Q: What is the target, and where does the binder sit?

A: It is the endonuclease domain of the replication-associated protein (Rep) of Mungbean yellow mosaic virus. The site spans several strands, a helix and neighbouring loops.

Q: Here is the target sequence: AINAKNYFLTYPRCPLTKEDVLEQLLALSTPVNKKFIRVCRELHEDGEPHLHVLLQFEGKLQTKNERFFDLVSPTRSTHYHPNIQAAKSASDVKSYMDKDGDVLDHGSF

And the starting design, a 65-residue minibinder with three helices: MSPELRRIYEALDRAFFALLPAAEGMEDPEERERNGEPLTERQRRFKEAMRAIVELMKAVRRLAQ

A model of the two together, with the target as the first chain:
């Protein structure tokens, strides 16, 4: 289980748009308020789109459910399960996400 | 980007992702700074490593242009 204020999520082979991802994450019911979300989309060498998310809460959130951040396709037929990491030094993770310039932000960091 | 440069770029990407779990047990340096505490040497080195990887990735991209 992770108990952190900042989460870094990686969704491999995820074709959702940044807007779809943000919408689903904002709709999640969380016991601690969401403060900042950055979504970036990148294309890896195999041609498959990958999504990274920096998700910052107002306080520490403990997650026991490894599927808590799963995303779904518009028809709900496909689920996208992320690699979940605590994002220590979130400002540097945010900078990492800026490297390609293809980001969508919500809230205040 | 050539296949060789792309391979290097992806290796740096993997290194960045590996750095986060390698810091297990370490207090988040930004949380410590917010509490008014100076960073430990390990925390300073962690932030330096993260920044160095990002700068190398940017440099590889510039080389590919």
């Amino acid at each position: 289980a992770i108990n952190a204020k900042n989460y870094f999520l990686t969704y491999p082979r995820c074709p959702l748009t940044k807007e779809d991802v943000l919408e689903q994450l904002l709709a999640l019911s969380t016991p601690v308020n969401k403060k900042f979300i950055r979504v970036c989309r990148e294309l890896h060498e195999d041609g498959e789109p990958h999504l990274h998310v920096l998700l910052q809460f107002e306080g520490k959130l403990q997650t026991k459910n490894e599927r808590f951040f799963d995303l779904v396709s518009p028809t709900r037929s496909t689920h996208y399960h992320p690699n979940i990491q605590a994002a220590k030094s979130a400002s540097d993770v945010k900078s990492y996400m800026d490297k390609d310039g293809d980001v969508l932000d919500h809230g205040s960091f | 980007m050539s296949p060789e440069l792309r391979r290097i770029y992806e290796a740096l990407d993997r290194a960045f992702f590996a750095l986060l779990p390698a810091a297990e047990g370490m207090e988040d340096p930004e949380e410590r700074e917010r509490n008014g505490e100076p960073l430990t040497e390990r925390q300073r080195r962690f932030k330096e490593a993260m920044r160095a990887i990002v700068e190398l990735m940017k440099a590889v991209r510039r080389l590919a242009q």

How should I read the results?

A: All structures and binding outcomes here are computed, not measured. Each trial is compared with the current lead, initially the starting design, and its mutations carry forward only if it does better.

Q: I'm tempted to skip methionine in place of Gly25. Would I miss a better binder?

A: No, predicted binding declines sharply. This loop glycine only grazes target Lys88, and methionine finds no steady partner. The pose shifts, and binder Tyr9 loses target Lys99 and Asp100. The loop may need glycine's backbone freedom.

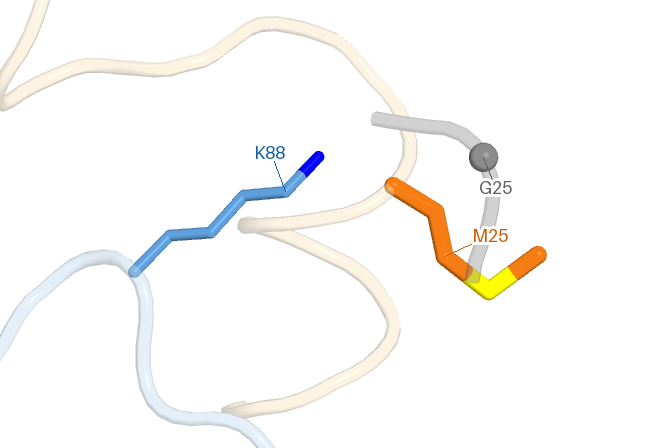
Methionine (orange) in place of Gly25 (gray), with target Lys88 in blue. The close-ups each come from a single predicted structure, whose polar contacts are dashed; a bond that most other predictions lack is treated as absent in the text.

Q: Briefly, what does histidine in place of Asp28 do to binding?

A: It severely impairs predicted binding. From the binder's loop, Asp28 rests against target Lys88 and hydrogen-bonds to the backbone of Ser89. The variant has no reliable pose, so a small, acidic acceptor may matter here.

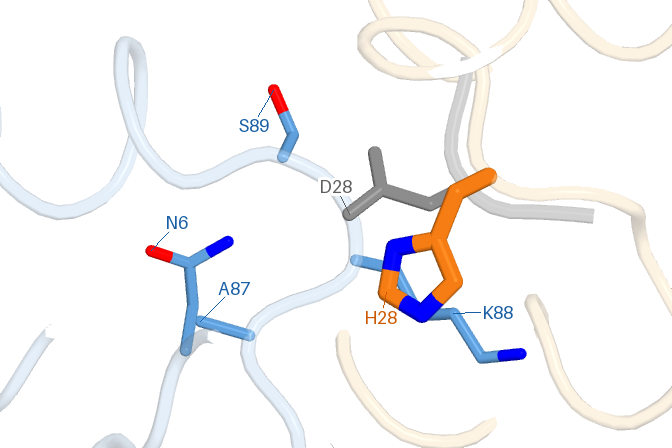
Histidine in place of Asp28, with target Asn6, Ala87, Lys88 and Ser89.

Q: Does tyrosine in place of Lys47 outperform the current lead?

A: No, it is predicted to underperform badly. This third-helix lysine hydrogen-bonds to target Ser89 and forms a salt bridge with Asp92. Tyrosine merely leans on Ser89, and the missing positive charge probably hurts.

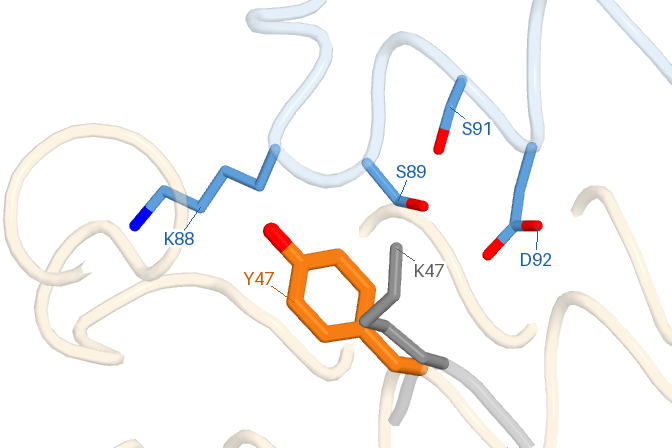
Tyrosine in place of Lys47, with target Ser89 and Asp92.

Q: Could isoleucine in place of Asp13 give a tighter hold?

A: No, the modelled hold is looser. In the first helix, Asp13 lies near the like charge of target Glu42, but touches and hydrogen-bonds to Tyr96. Isoleucine meets target Glu42 and Lys99 instead. Losing touch with Tyr96 may outweigh the relief from repulsion.

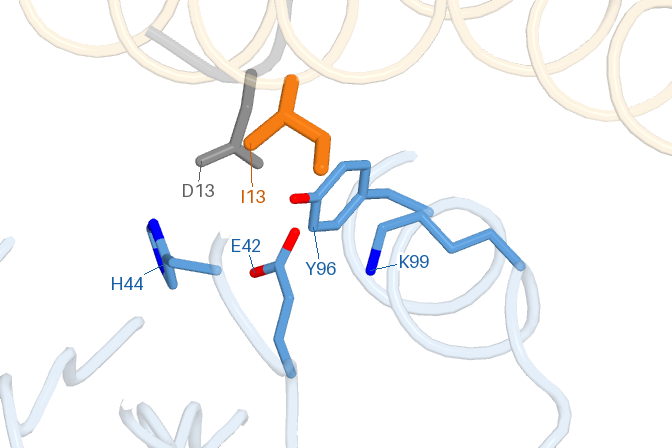
Isoleucine in place of Asp13, with target Glu42, Tyr96 and Lys99.

Q: What's the binding outcome of glutamate in place of Arg6?

A: No meaningful shift is predicted. Arg6, early in the first helix, lies against target Glu45, while glutamate makes no lasting contact. That interaction seems dispensable.

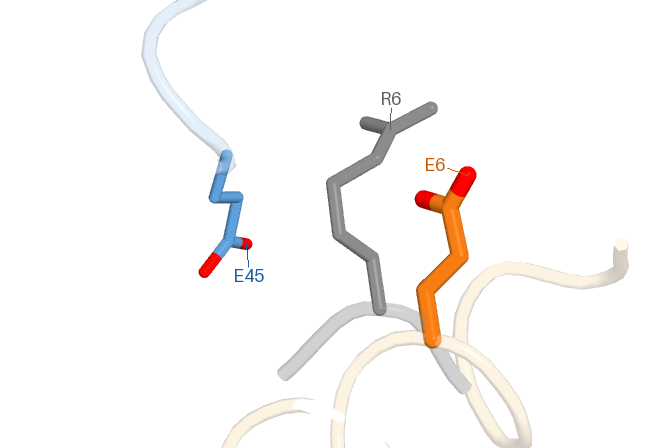
Glutamate in place of Arg6, with target Glu45.

Q: Would the variant with glutamates in place of Tyr9 and Ala23 bind the target better or worse than the current lead?

A: Worse, by prediction. Both sit in the first helix. Position 9 loses its packing against target Lys99 and its hydrogen bond to Asp100, while position 23 loses its backbone hydrogen bond to target Lys88. Either mutation could be responsible.

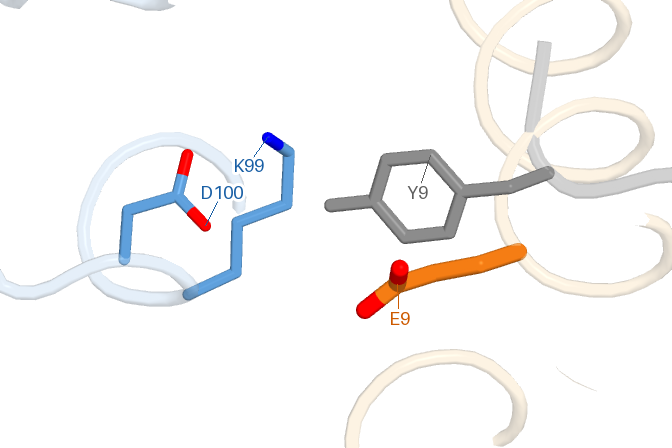
Glutamate in place of Tyr9, with target Lys99 and Asp100.

Q: Would I miss a better binder by dropping the variant with aspartate in place of Glu10 and glycine in place of Ala23?

A: No, it is expected to bind about the same. Glycine keeps the backbone bond to target Lys88, which needs no side chain. Binder Glu10 hardly reaches target Glu45, whereas aspartate sits against that like charge, perhaps offset by a new salt bridge from binder Arg14 to the same residue.

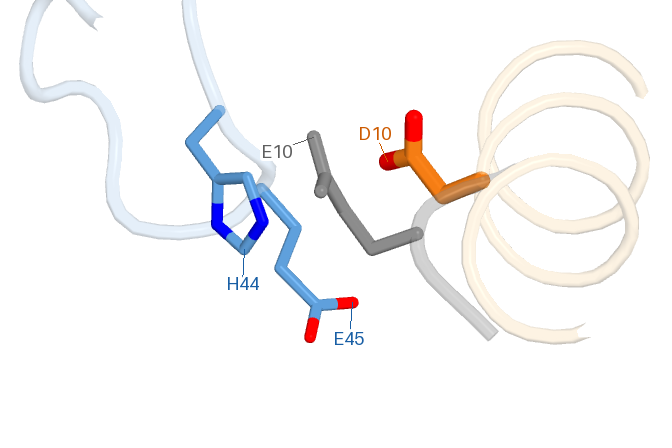
Aspartate in place of Glu10, with target His44 and Glu45.

Q: In brief, how do glutamine in place of Phe46 and tyrosine in place of Arg51 affect binding?

A: They greatly impair it in the prediction. In the current lead's third helix, Phe46 presses on target Lys88 and Ser89, and Arg51 pairs with target Asp92. No dependable pose emerges for the variant, and the mutations' effects cannot be separated.

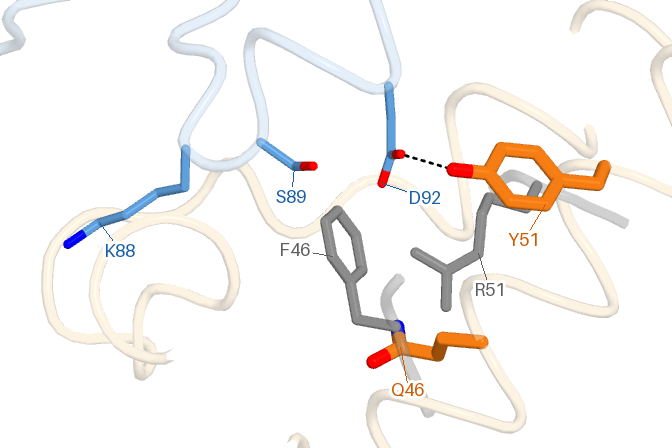
Glutamine in place of Phe46 and tyrosine in place of Arg51, with target Lys88, Ser89 and Asp92.

Q: Does valine in place of Phe16, with aspartate in place of Arg61, beat the current lead?

A: No, it is predicted to underperform. First-helix Phe16 covers target Val93 and Tyr96, but the smaller valine reaches only Tyr96. Reversing the charge at position 61 removes a salt bridge to target Asp100 and a hydrogen bond to the Lys99 backbone. Both mutations may contribute.

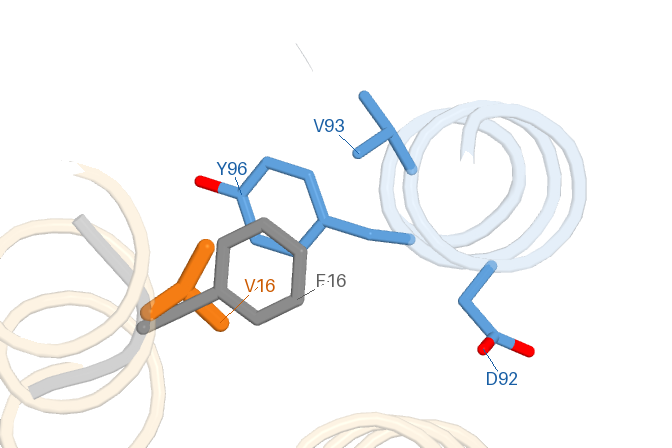
Valine in place of Phe16, with target Asp92, Val93 and Tyr96.

Q: Could aspartate in place of Glu10, with glutamate in place of Gly25, tighten the hold?

A: No, the computed hold loosens. Aspartate again approaches the negative charge of target Glu45, and the new loop glutamate has no stable partner. Since aspartate is tolerated in the earlier pairing and methionine at 25 also hurts, losing glycine is the likelier cause.

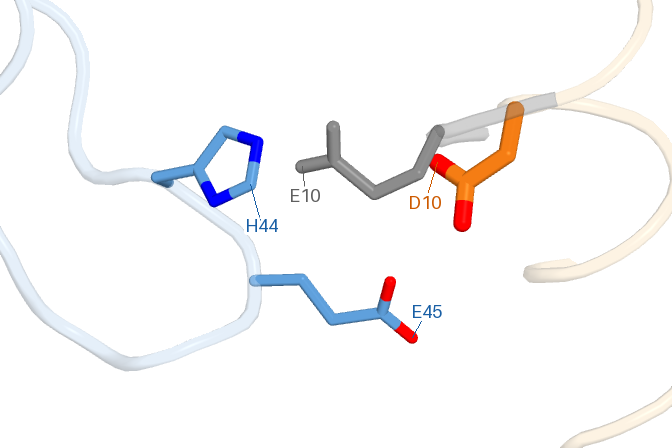
Aspartate in place of Glu10, with target His44 and Glu45.

Q: What comes of glutamine in place of Glu24 and glycine in place of Leu56?

A: Predicted binding hardly moves. Loop position 24 only brushes target Lys88 either way, and position 56 in the third helix has no steady target contact before or after.

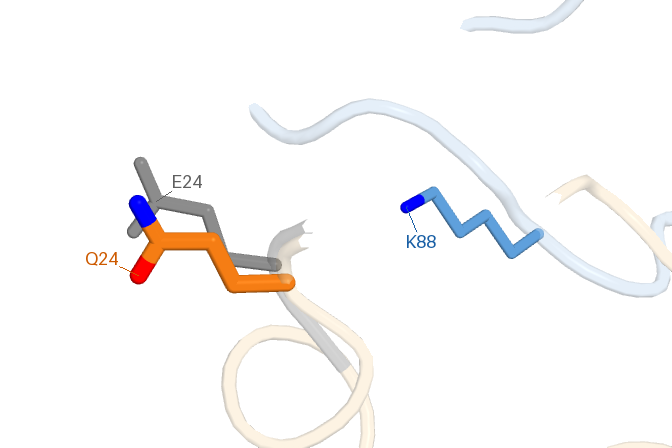
Glutamine in place of Glu24, with target Lys88.

Q: Would histidine in place of Lys58 bind better or worse than the current lead?

A: Better, the prediction says, so this becomes the current lead. The third-helix lysine has no consistent partner, whereas histidine hydrogen-bonds to the side chain and backbone of target Ser95 and rests against Asp98. Its compact, polar ring appears to suit the end of the target's helix.

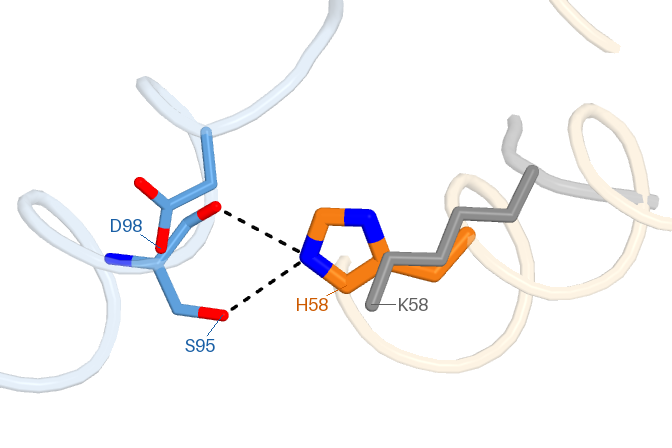
Histidine in place of Lys58, with target Ser95 and Asp98.

Q: I'm inclined to drop serine in place of Pro21 with leucine in place of Met57. Would I miss a better binder?

A: Yes, predicted binding improves, and both join the current lead. Pro21 in the first helix scarcely reaches target Gln85, while serine hydrogen-bonds to it. Leucine preserves methionine's packing against target Tyr96. The new bond is a plausible reason, but neither mutation is tested alone.

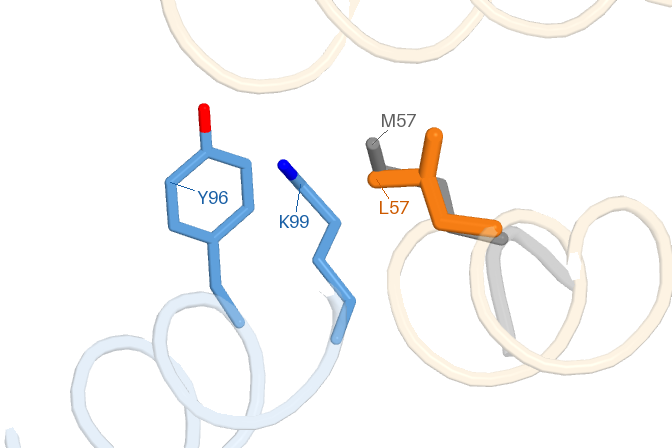
Leucine in place of Met57, with target Tyr96 and Lys99.

Q: Briefly, what about glutamine in place of Glu24 with aspartate in place of Arg51?

A: No real effect is predicted. Both original residues barely meet the target in the current lead. Glutamine now engages target Gln85, Ala86 and Lys88, but aspartate puts negative charge beside target Asp92. The gain and the cost may cancel.

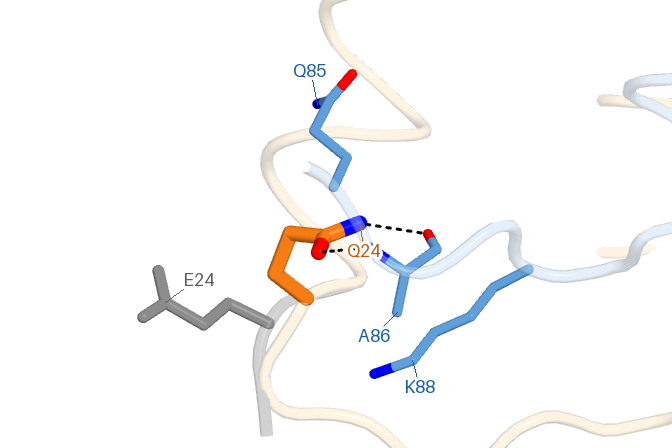
Glutamine in place of Glu24, with target Gln85, Ala86 and Lys88.

Q: Does arginine in place of Phe16, with histidine in place of Phe46, outperform the current lead?

A: No, its predicted binding falls far short. Binder Phe16 now nestles among target Phe8, Val93 and Tyr96, and binder Phe46 lies on target Lys88. The variant cannot be placed confidently. Burying a charge in that hydrophobic patch is probably costly, though histidine may also hurt.

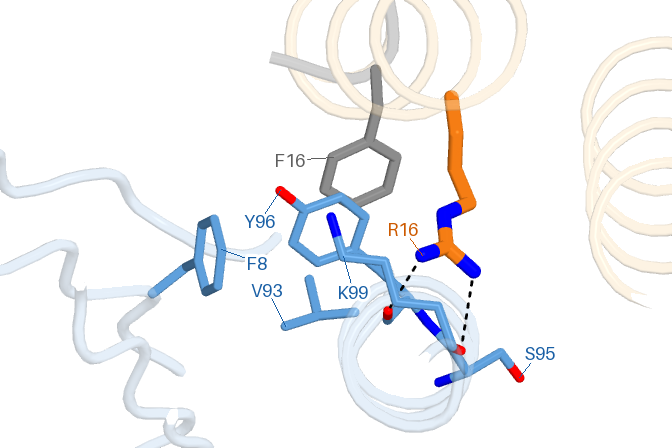
Arginine in place of Phe16, with target Phe8, Val93 and Tyr96.

Q: Could histidine in place of Lys47 and tryptophan in place of Leu57 strengthen the grip?

A: No, the modelled grip is far looser. Histidine keeps the hydrogen bond to target Ser89, and tryptophan stays on target Tyr96 while adding a bond to its backbone and contact with Lys99. Binder Tyr9 loses target Lys99, but the contacts don't explain so large a drop.

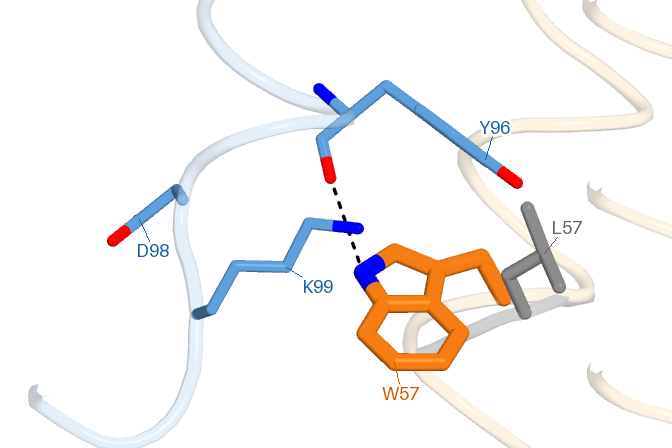
Tryptophan in place of Leu57, with target Tyr96, Asp98 and Lys99.

Q: What's the outcome of arginine in place of Phe16 with aspartate in place of Glu24?

A: A large reduction in predicted binding, with no trustworthy pose. Binder Glu24 only skims target Lys88, so suspicion again falls on replacing the hydrophobic ring at 16, though that mutation isn't isolated.

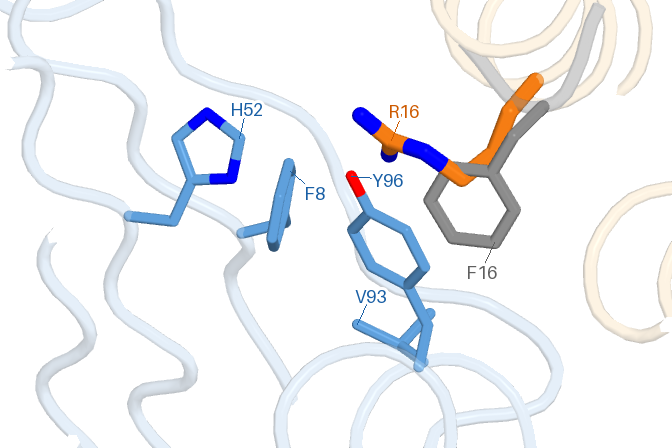
Arginine in place of Phe16, with target Phe8, His52, Val93 and Tyr96.

Q: Would tryptophan in place of Asp13, with asparagine in place of Ser21, bind better or worse than the current lead?

A: Better, as computed, and both carry forward. Tryptophan gives up the hydrogen bond to target Tyr96 and removes the like charge near Glu42. Unlike isoleucine, it stays against target Tyr96 and reaches Phe8 and His52, suggesting that a broad ring suits this aromatic patch. Asparagine keeps the hydrogen bond to target Gln85 and may share the credit.

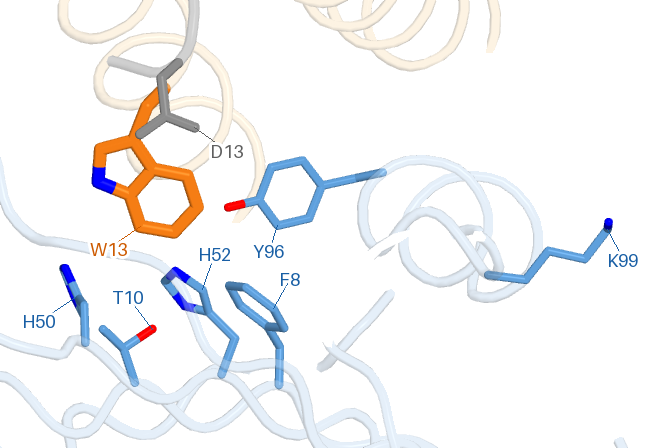
Tryptophan in place of Asp13, with target Phe8, His52 and Tyr96.

Q: If I pass over tyrosine in place of Phe16, do I miss a better binder?

A: No, predicted binding declines steeply, and no convincing pose remains. Tyrosine adds only a hydroxyl, but the space among target Phe8, Val93 and Tyr96 may offer it neither room nor a partner.

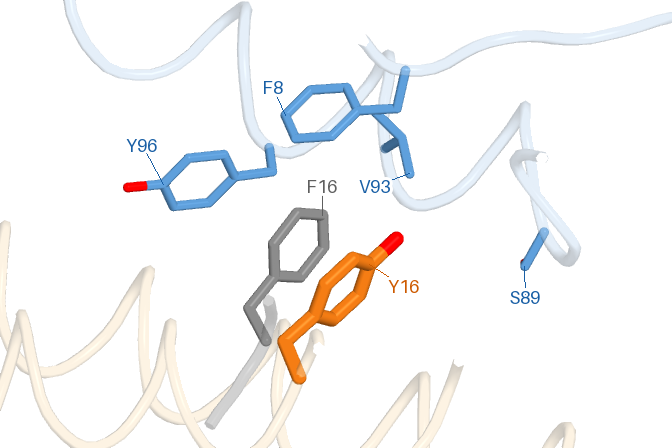
Tyrosine in place of Phe16, with target Phe8, Val93 and Tyr96.

Q: Which design is best overall?

A: The one carrying Trp13, Asn21, Leu57 and His58. It is predicted to bind far better than the start, with a confidently modelled interface.

Its sequence is: MSPELRRIYEALWRAFFALLNAAEGMEDPEERERNGEPLTERQRRFKEAMRAIVELLHAVRRLAQ

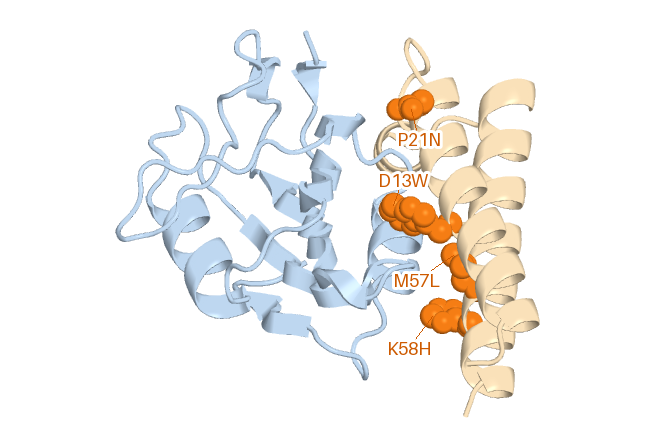
The final complex, with the target pale blue, the binder pale orange and side chains that differ from the start as orange spheres.

Q: So what does this target want from a binder?

A: The predictions favor aromatic rings on the first helix: Phe16 against target Phe8, Val93 and Tyr96, and Trp13 extending the packing to target His52. Nearby, a polar residue at binder position 21 can hydrogen-bond to target Gln85.

Around target Lys88 to Asp92, they favor keeping the binder's flexible Gly25, small acidic Asp28, aromatic Phe46 and positive Lys47. Binder Glu30 also hydrogen-bonds there, though no trial tests it. Along the third helix, they favor histidine at 58 for target Ser95, beside a medium-sized hydrophobic residue at 57 for target Tyr96.

They argue against charge or a hydroxyl at 16, longer side chains at 25, and rings at 28 or 47. Binder positions 6, 24 and 56 look more forgiving.